Researcher: The target is a DUF1801 domain-containing protein from a Chloroflexota bacterium: MDAEVDRLLIRHTPIVREIAARVRRLILEAMPGAVEQVDPPDGLIAYGTGPRLGEQVLAIAPHANHVNLQFADGVDLADPAGLLEGTGKRVRHVKSRTLEDAERPALGELIAQAVARRRTPGKGTAGNPSRRT

The starting binder is an antibody Fv: VH: QVQLLQGGAGLLKPSETLSLTCAVYGGSLNFYIWSWIRQPPGKGLEWIGEIDDSGNANYNPSLESRISISVDTSKNQVFLRVRFVTAADTAVYFCSGGNVWGEEHGGLGIWGQGTMVTVSS VL: DIVMTQSPLSLPVTPGEPASISCRSSQSVLDDEGNNWLVWYLQKPGQAPHLLIYLASNRLSGVPGRFSGSGSGTDFTLKISRVEVEDVGVYYCMQTHDDPFTFGQGTKLEIK

Predicted starting complex, target first:
């Protein structure tokens, strides 16, 4: 556990800290060797295959009453349960307001998809880059 | 809080190269898409281009042949170069950043205070 | 390029009165998920712009509640319910739906 993660989470209520810790555990189990980086100004914890922005896959964003798990390429994920929200060019998020929300199997499935897309070296530039449209 | 400190030369002659620096304090380059925006005196804003921390840039096509944007992650700095300047390049130049993960989706939430650049006629 | 057209370009107001600024885009900035890629900035005299509204209608944290954004597709409005002296400056809309990102011409809000 990185001391920077603890410093970020201690700013939040006990339930938000528990939700964030649960989501964090899911990510680290799904992505062994994840590079974990805290962004204190924006209140975020990013996870990726390396430290660069294009290597970041997921981010935890704790809020006053919920936790968002953000997906860097969320627009590309299959979401049959309809959990993804958001309006970025590529970023989407899933909101968790309770521990039960963080334990939804559909959230774990989205995490697994996001991680699988990022495990292949060079795959981020393979295929149709959306910025050409 | 993330702060942007701008530097570089403010007075140029025509045909010279404009070089500007944006130093990032209190945060890391790898959480933002970095942009350059300019504003001619008394006029509106023009987007010059953007870059990520890996050096992937997109430029405004109207300027693309003369500009380059670059990053130096070891110095936590972003740079703008504009070649072959003319009086039309006289403007205040801003660096700014949009957090890829932040709430301000599609917006630029942090800004430098600007660097006035004058190109003599 | 998507052309953004603001009106009015100059807006003198008396403190305490409402203000309304229009921004129109030459193409829709609405995405497939129903979100409008339009943002509003205020540039106070002598300062850099700062973000007020993102995605057409969402106030950035710390922006006073008197500011509101509305609209969809090609037609957007920024409203100030009661103008204060500190609201003086130039208001810009910007679309971030397509590259290159483009700004409106600006609306200069002044106190009478």
């Amino acid at each position: 556990m990185d001391a920077e993660v603890d410093r970020l989470l201690i700013r939040h209520t006990p339930i938000v800290r528990e939700i964030a810790a649960r989501v964090r555990r899911l990510i680290l189990e799904a992505m062994p060797g994840a590079v974990e980086q805290v962004d204190p100004p924006d209140g975020l914890i990013a996870y990726g295959t390396g430290p660069r922005l294009g290597e970041q896959v997921l981010a935890i964003a704790p809020h006053a009453n919920h936790v968002n798990l953000q997906f860097a390429d969320g627009v590309d994920l299959a979401d049959p349960a309809g959990l993804l929200e958001g309006t970025g060019k590529r970023v989407r998020h899933v909101k968790s307001r309770t521990l039960e929300d963080a334990e939804r199997p559909a959230l774990g499935e989205l995490i697994a998809q996001a991680v699988a897309r990022r495990r292949t070296p060079g795959k981020g530039t393979a295929g149709n880059p959306s910025r050409r449209t | 809080q993330v702060q942007l400190l701008q530097g570089g030369a403010g007075l140029l002659k025509p045909s010279e190269t404009l070089s500007l620096t944006c130093a990032v304090y209190g945060g890391s380059l790898n959480f933002y898409i970095w942009s350059w925006i300019r504003q001619p005196p008394g006029k509106g804003l023009e987007w010059i281009g953007e870059i990520d921390d890996s050096g992937n840039a997109n430029y405004n096509p109207s300027l693309e042949s003369r500009i380059s944007i670059s990053v130096d992650t070891s110095k936590n700095q972003v740079f703008l170069r504009v070649r072959f300047v003319t009086a039309a390049d006289t403007a205040v130049y801003f660096c700014s950043g949009g957090n890829v993960w932040g709430e301000e989706h599609g917006g630029l939430g942090i800004w430098g205070q600007g660097t006035m650049v004058t190109v003599s006629s | 390029d998507i052309v953004m057209t603001q009106s009015p370009l100059s807006l003198p107001v008396t403190p305490g009165e409402p203000a309304s600024i229009s921004c129109r885009s030459s193409q829709s900035v609405l995405d497939d998920e129903g979100n409008n890629w339009l943002v509003w900035y205020l540039q106070k005299p002598g300062q850099a712009p700062h973000l007020l509204i993102y995605l057409a209608s969402n106030r950035l944290s710390g922006v006073p509640g008197r500011f509101s954004g509305s609209g969809s597709g090609t037609d957007f409005t920024l409203k100030i319910s009661r103008v204060e002296v500190e609201d003086v400056g130039v208001y810009y809309c910007m679309q971030t739906h397509d590259d290159p990102f483009t700004f409106g011409q600006g609306t200069k809000l002044e106190i009478k």

Where do they meet?

Modeller: The heavy chain covers target strand residues Gln37, Asp39 and Ala46, and helical Pro41, Asp42 and Leu53. Heavy-chain Trp101 lies among Leu44, Leu58, Phe71 and their neighbours, while the light chain reaches the Lys89 loop. Numbering is sequential along each chain, and residues without a chain label are the target's. All structures and outcomes here are computed, not measured.

Researcher: In CDR-H1, heavy-chain Tyr32 hydrogen-bonds to Asp42 and heavy-chain Ile33 rests on Leu53. What does heavy-chain Tyr32Phe/Ile33Val do?

Modeller: It ranks far worse than the start, our reference, and has no reliable placement. Phenylalanine lacks the hydroxyl for Asp42 and valine has less reach, so either could be responsible.

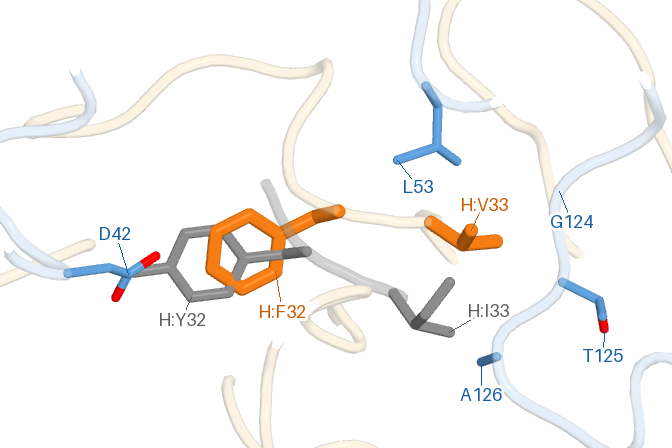
Heavy-chain Tyr32Phe/Ile33Val near Asp42 and Leu53, with old side chains gray, new ones orange and target residues blue. Only one of the repeated predictions is pictured each time, with dashes for its possible hydrogen bonds; some don't hold up in repeat predictions, and the text doesn't count them.

Researcher: And heavy-chain Tyr32Met/light-chain Asp31Val? The tyrosine bonds to Asp42, while the CDR-L1 aspartate has no lasting contact.

Modeller: Far worse again, with the binding arrangement uncertain. Methionine cannot donate that hydrogen bond either, which casts suspicion on it without clearing the valine.

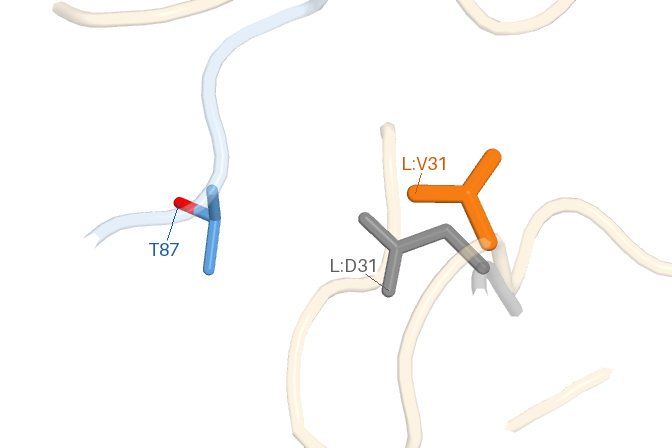
Light-chain Asp31Val near Thr87, overlaid on the reference pose.

Researcher: Heavy-chain Phe31 lies against Gln37, Asp39 and Ala46, and heavy-chain Asn99, in CDR-H3, hydrogen-bonds to Asp39 and Asp42. What about heavy-chain Phe31Leu/Asn99Tyr?

Modeller: That candidate ranks far worse and yields no trustworthy complex. Leucine gives up a flat ring, and tyrosine may be too bulky to replace a compact amide between the carboxylates.

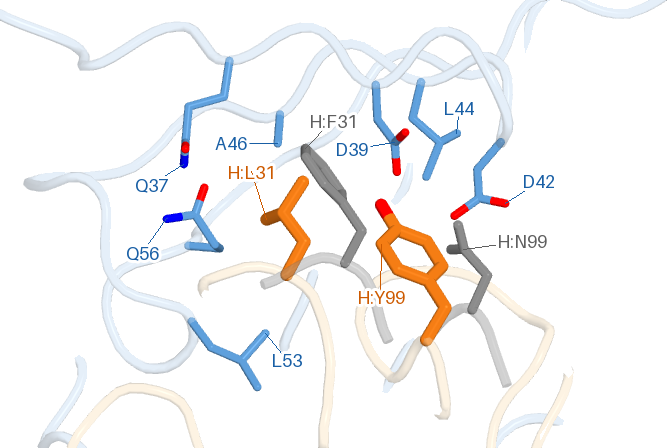
Heavy-chain Phe31Leu/Asn99Tyr with Gln37, Asp39, Asp42 and Ala46.

Researcher: Take heavy-chain Asp53Glu/Val100Ile. The CDR-H2 aspartate touches Arg52 and Leu53, bonding to the latter's backbone, and the valine also touches Leu53.

Modeller: The ranking is far worse, and the pose is doubtful. Both side chains grow by a carbon, and a backbone hydrogen bond may tolerate little extra length.

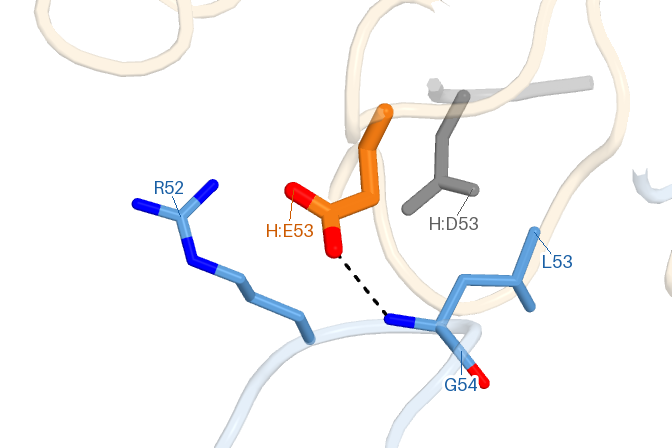
Heavy-chain Asp53Glu beside Arg52 and Leu53.

Researcher: How does heavy-chain Phe31Val/light-chain Trp37Ser fare? The phenylalanine covers Gln37, Asp39 and Ala46, and the tryptophan meets Lys89.

Modeller: It ranks far worse, without a dependable pose. Removing an aromatic ring from each chain probably sacrifices too much contact surface.

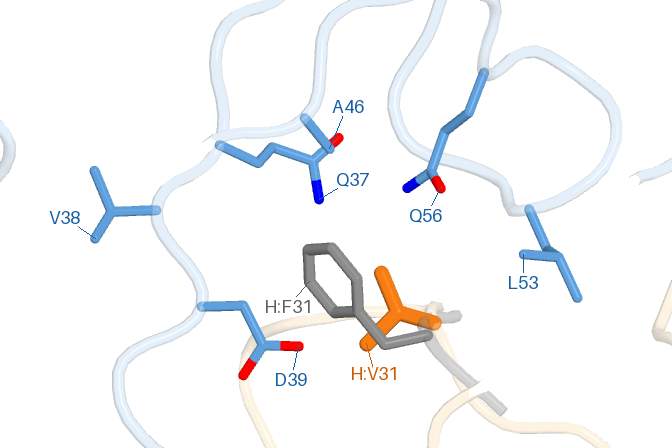
Heavy-chain Phe31Val with Gln37, Val38, Asp39 and Ala46.

Researcher: What if heavy-chain Phe31Lys/Ile33Val replaces that same phenylalanine and the isoleucine on Leu53?

Modeller: This too ranks far worse. The lysine forms salt bridges with Asp39 and Asp42, and the valine contacts Gly124 to Ala126. But heavy-chain Tyr32 and Asn99 lose their bonds to Asp42, so the new charge may displace existing partners. The reference is still the start.

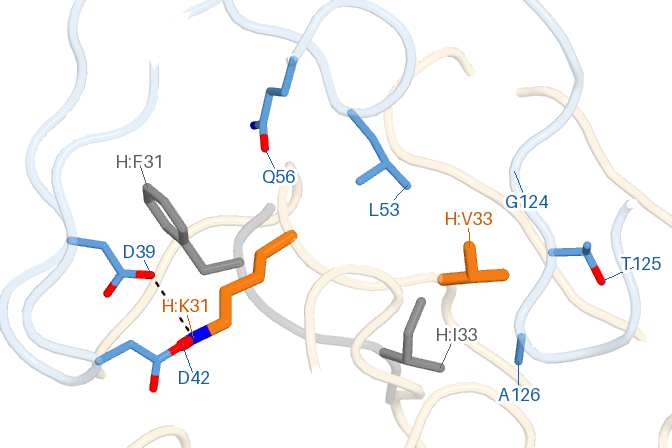
Heavy-chain Phe31Lys/Ile33Val with Asp39, Asp42, Leu53 and Thr125.

Researcher: Consider heavy-chain Tyr32Asp/light-chain Asn35Asp. The tyrosine is Asp42's partner, and the asparagine only grazes Thr87.

Modeller: It ranks far worse and cannot be placed with confidence. A carboxylate facing Asp42 would be expected to repel it. Each replacement of this tyrosine removes its hydrogen-bond donor, though none comes alone.

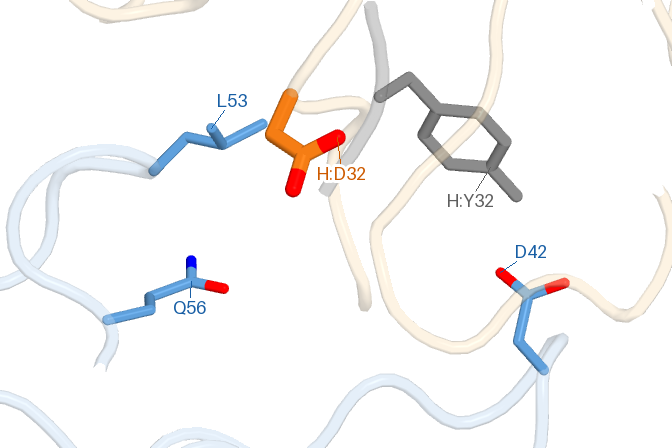
Heavy-chain Tyr32Asp near Asp42, superimposed on the reference pose.

Researcher: What about heavy-chain Val100Ile/light-chain Trp37Phe, at the contacts with Leu53 and Lys89 respectively?

Modeller: This ranks far better and becomes the reference. The pose shifts, with the isoleucine reaching Gln56 and Pro129 as well as Leu53, and the phenylalanine staying on Lys89. A smaller ring and a longer aliphatic side chain may let the Fv settle differently. The result also points to the glutamate as the trouble in heavy-chain Asp53Glu/Val100Ile.

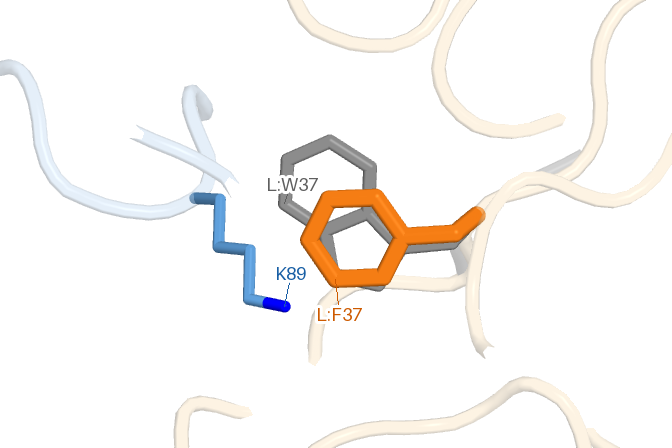
Light-chain Trp37Phe at Lys89, with the earlier binder overlaid on the candidate's pose.

Researcher: Heavy-chain Gly102 has no stable contact, and light-chain Asp31 now brushes Lys89. What follows from heavy-chain Gly102Leu/light-chain Asp31Asn?

Modeller: It ranks better, so both substitutions carry forward. In another shifted pose, the leucine lies against Asp42 and its backbone bonds to Thr133, while the asparagine makes no persistent contact. Heavy-chain Glu50 trades a salt bridge with Arg131 for one with Arg132. Filling space beside Asp42 plausibly helps, but the substitutions are not separated.

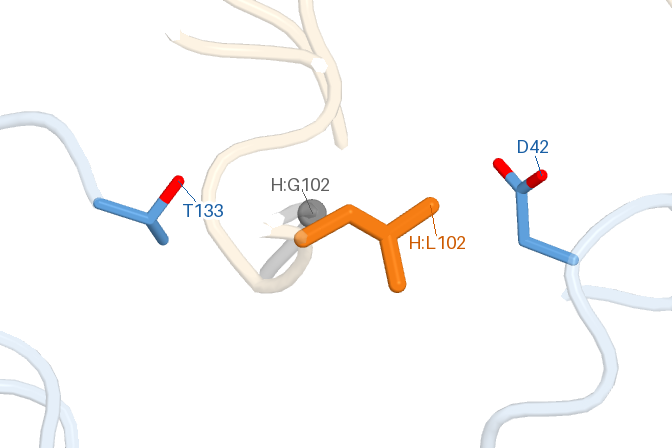
Heavy-chain Gly102Leu with Asp42 and Thr133.

Researcher: Heavy-chain Asn30 bonds to Gln37, Pro51 and Gln56 and touches Arg52, which heavy-chain Ser54 skims. How does heavy-chain Asn30Ser/Ser54Gly compare?

Modeller: It ranks about the same, and the reference stays. The serine keeps the Gln37 bond and the backbone bond to Gln56, and the glycine remains marginal. The lost Pro51 and Arg52 contacts appear dispensable.

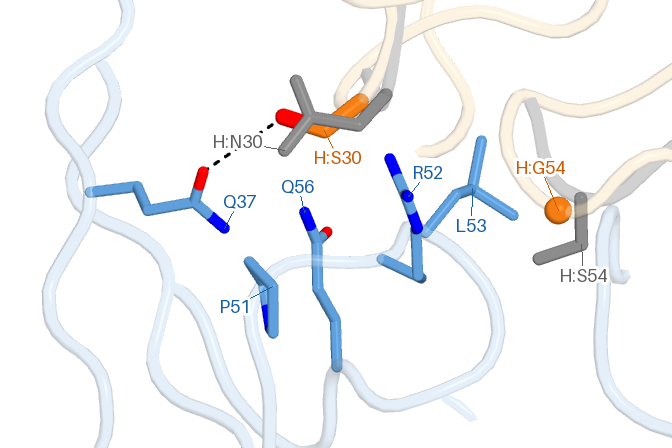
Heavy-chain Asn30Ser/Ser54Gly with Gln37, Pro51, Arg52 and Gln56.

Researcher: And heavy-chain Ile33Arg/Leu102Arg? The isoleucine touches Leu53, Pro129 and Arg132, and the leucine meets Asp42 and Thr133.

Modeller: The ranking hardly moves, so neither is kept. Heavy-chain Arg102 forms a salt bridge with Asp42, while heavy-chain Arg33 only brushes Leu53. A gain and a loss may cancel.

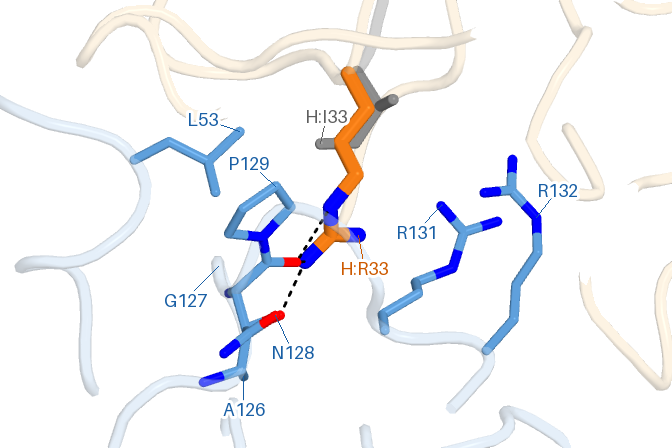
Heavy-chain Ile33Arg near Leu53, Pro129 and Arg132.

Researcher: Heavy-chain Leu102Gly/light-chain Phe37Trp restores starting residues, replacing the leucine on Asp42 and Thr133 and the phenylalanine on Gly88 and Lys89. What happens?

Modeller: It ranks far worse. The pose moves, the glycine has no regular partner, and the tryptophan touches Lys89 and Gly127 to Pro129. Heavy-chain Ile100 is still present, so at least one of the removed side chains seems important to the earlier gains.

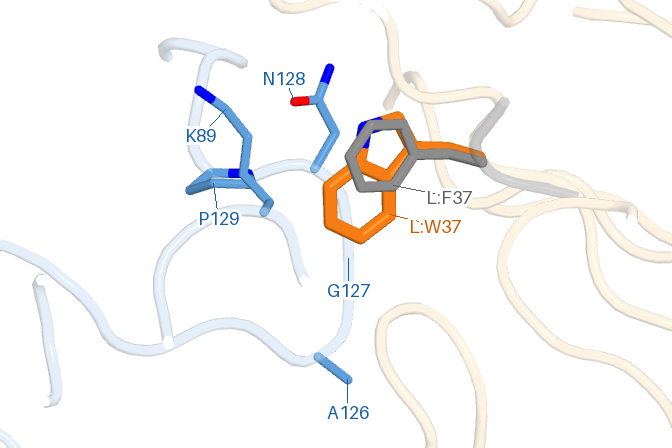
Light-chain Phe37Trp with Lys89 and Gly127 to Pro129, the earlier binder overlaid on the candidate's pose.

Researcher: Heavy-chain Gly26 grazes Pro41, and light-chain His97, in CDR-L3, bonds to Lys89 through its backbone. What about heavy-chain Gly26Trp/light-chain His97Met?

Modeller: It ranks level with the reference, which stays. The tryptophan also just grazes Pro41, and the methionine keeps the backbone bond, so neither contact seems to depend on the side chain.

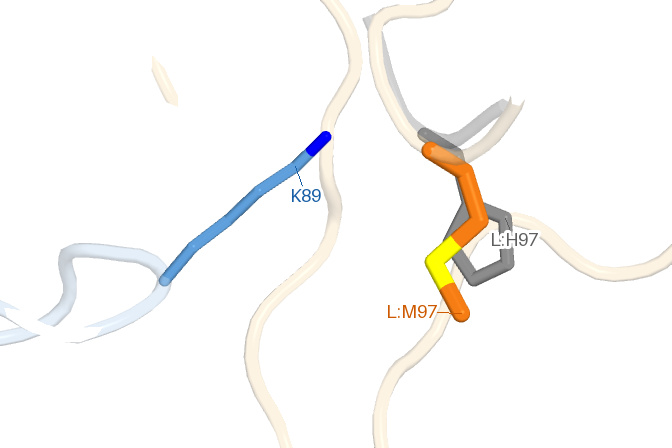
Light-chain His97Met beside Lys89.

Researcher: Heavy-chain Ile100 rests on Leu53, and heavy-chain Glu103 hydrogen-bonds to Thr87 and Gly88. How does heavy-chain Ile100Pro/Glu103Pro do?

Modeller: There is no clear difference, and it is not adopted. Heavy-chain Pro100 touches Leu53, Pro129 and Arg132, while heavy-chain Pro103 only skims Thr87 and Thr133. New packing or a stiffer loop might offset the missing bonds.

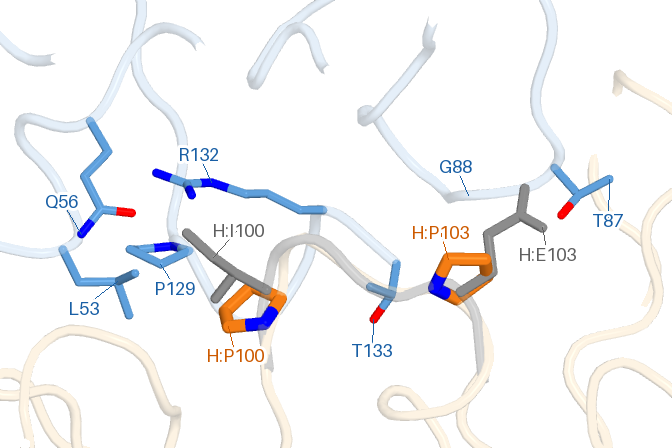
Heavy-chain Ile100Pro/Glu103Pro with Leu53, Thr87, Pro129 and Arg132.

Researcher: And heavy-chain Leu102Gln/Gly106Glu? The leucine contacts Asp42 and Thr133, and the glycine lightly touches Arg132 and Thr133.

Modeller: It ranks about the same, leaving the reference in place. The glutamine stays against Asp42 and the glutamate bonds to Lys89's backbone, while several contacts with Pro129 and Arg132 disappear. The leucine apparently need not be hydrophobic to serve here.

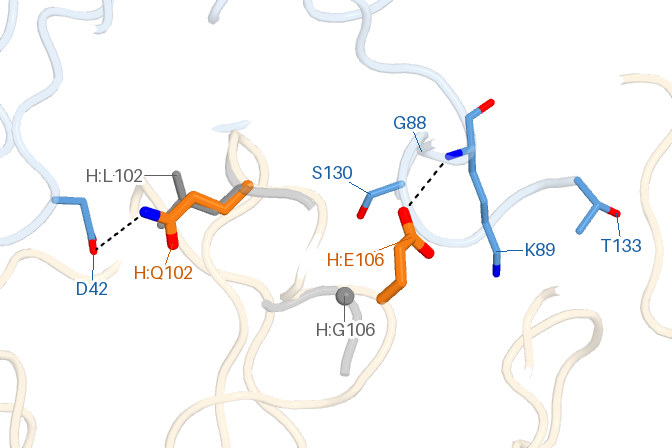
Heavy-chain Leu102Gln/Gly106Glu with Asp42, Lys89 and Thr133.

Researcher: What does heavy-chain Ile100Arg/Leu102Gln do, replacing the isoleucine on Leu53 and that same leucine?

Modeller: It ranks better and takes over as the reference. The arginine both lies against Leu53 and hydrogen-bonds to its backbone, while the glutamine just brushes Asp42. Heavy-chain Glu103 gains a bond to Lys89's backbone. The glutamine brought no gain with its previous partner, so the arginine is the likelier contributor.

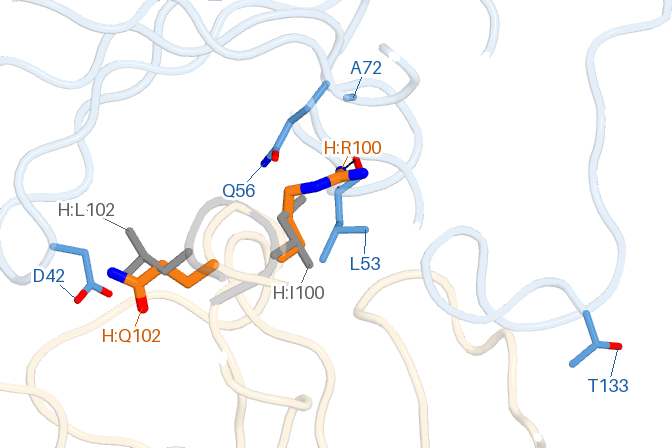
Heavy-chain Ile100Arg/Leu102Gln with Asp42, Leu53 and Thr133.

Researcher: Heavy-chain Arg100Ile/Gly107Ser changes that arginine on Leu53 and a glycine with no consistent contact. How does it compare?

Modeller: It ranks worse. The isoleucine touches Leu53 without the hydrogen bond, the serine finds no partner, and heavy-chain Glu103 loses its Lys89 bond. That supports a role for the arginine, although the serine could also alter the loop.

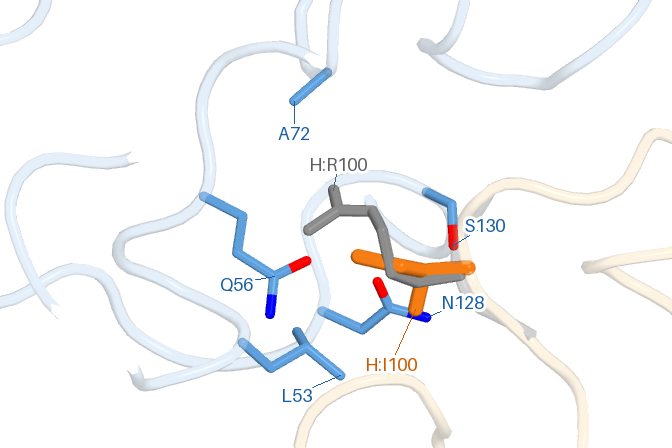
Heavy-chain Arg100Ile near Leu53 and Gln56.

Researcher: Which design is best overall?

Modeller: The one carrying heavy-chain Val100Arg/Gly102Gln and light-chain Asp31Asn/Trp37Phe. It ranks far better than the start, with a confidently predicted interface.

Its sequence is: VH: QVQLLQGGAGLLKPSETLSLTCAVYGGSLNFYIWSWIRQPPGKGLEWIGEIDDSGNANYNPSLESRISISVDTSKNQVFLRVRFVTAADTAVYFCSGGNRWQEEHGGLGIWGQGTMVTVSS VL: DIVMTQSPLSLPVTPGEPASISCRSSQSVLNDEGNNFLVWYLQKPGQAPHLLIYLASNRLSGVPGRFSGSGSGTDFTLKISRVEVEDVGVYYCMQTHDDPFTFGQGTKLEIK

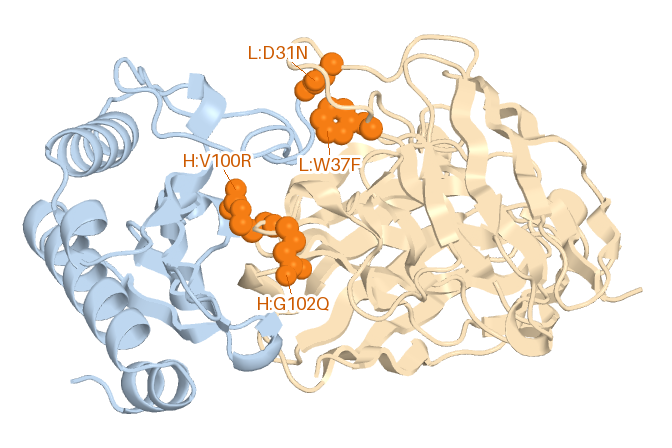
The final complex, with the target pale blue, the binder pale orange and side chains differing from the start as orange spheres.

Researcher: What does this target want from a binder?

Modeller: The predictions favor keeping heavy-chain Phe31 over the Gln37 strand, the neutral donors heavy-chain Tyr32 and Asn99 at the Asp39 and Asp42 patch, and the short heavy-chain Asp53 at Leu53's backbone. Heavy-chain Trp101 sits in a largely hydrophobic patch, though no candidate tests it.

They also favor arginine at heavy-chain position 100, which both packs and hydrogen-bonds at Leu53, and a side chain larger than glycine at heavy-chain 102. Lys89 seems best served by phenylalanine at light-chain 37, with backbone bonds from light-chain Thr96 and His97 nearby.

They argue against removing the CDR-H1 aromatics, facing Asp42 with an acid, or adding a salt bridge at the expense of existing hydrogen bonds. Because the substitutions come in pairs, each preference remains an inference.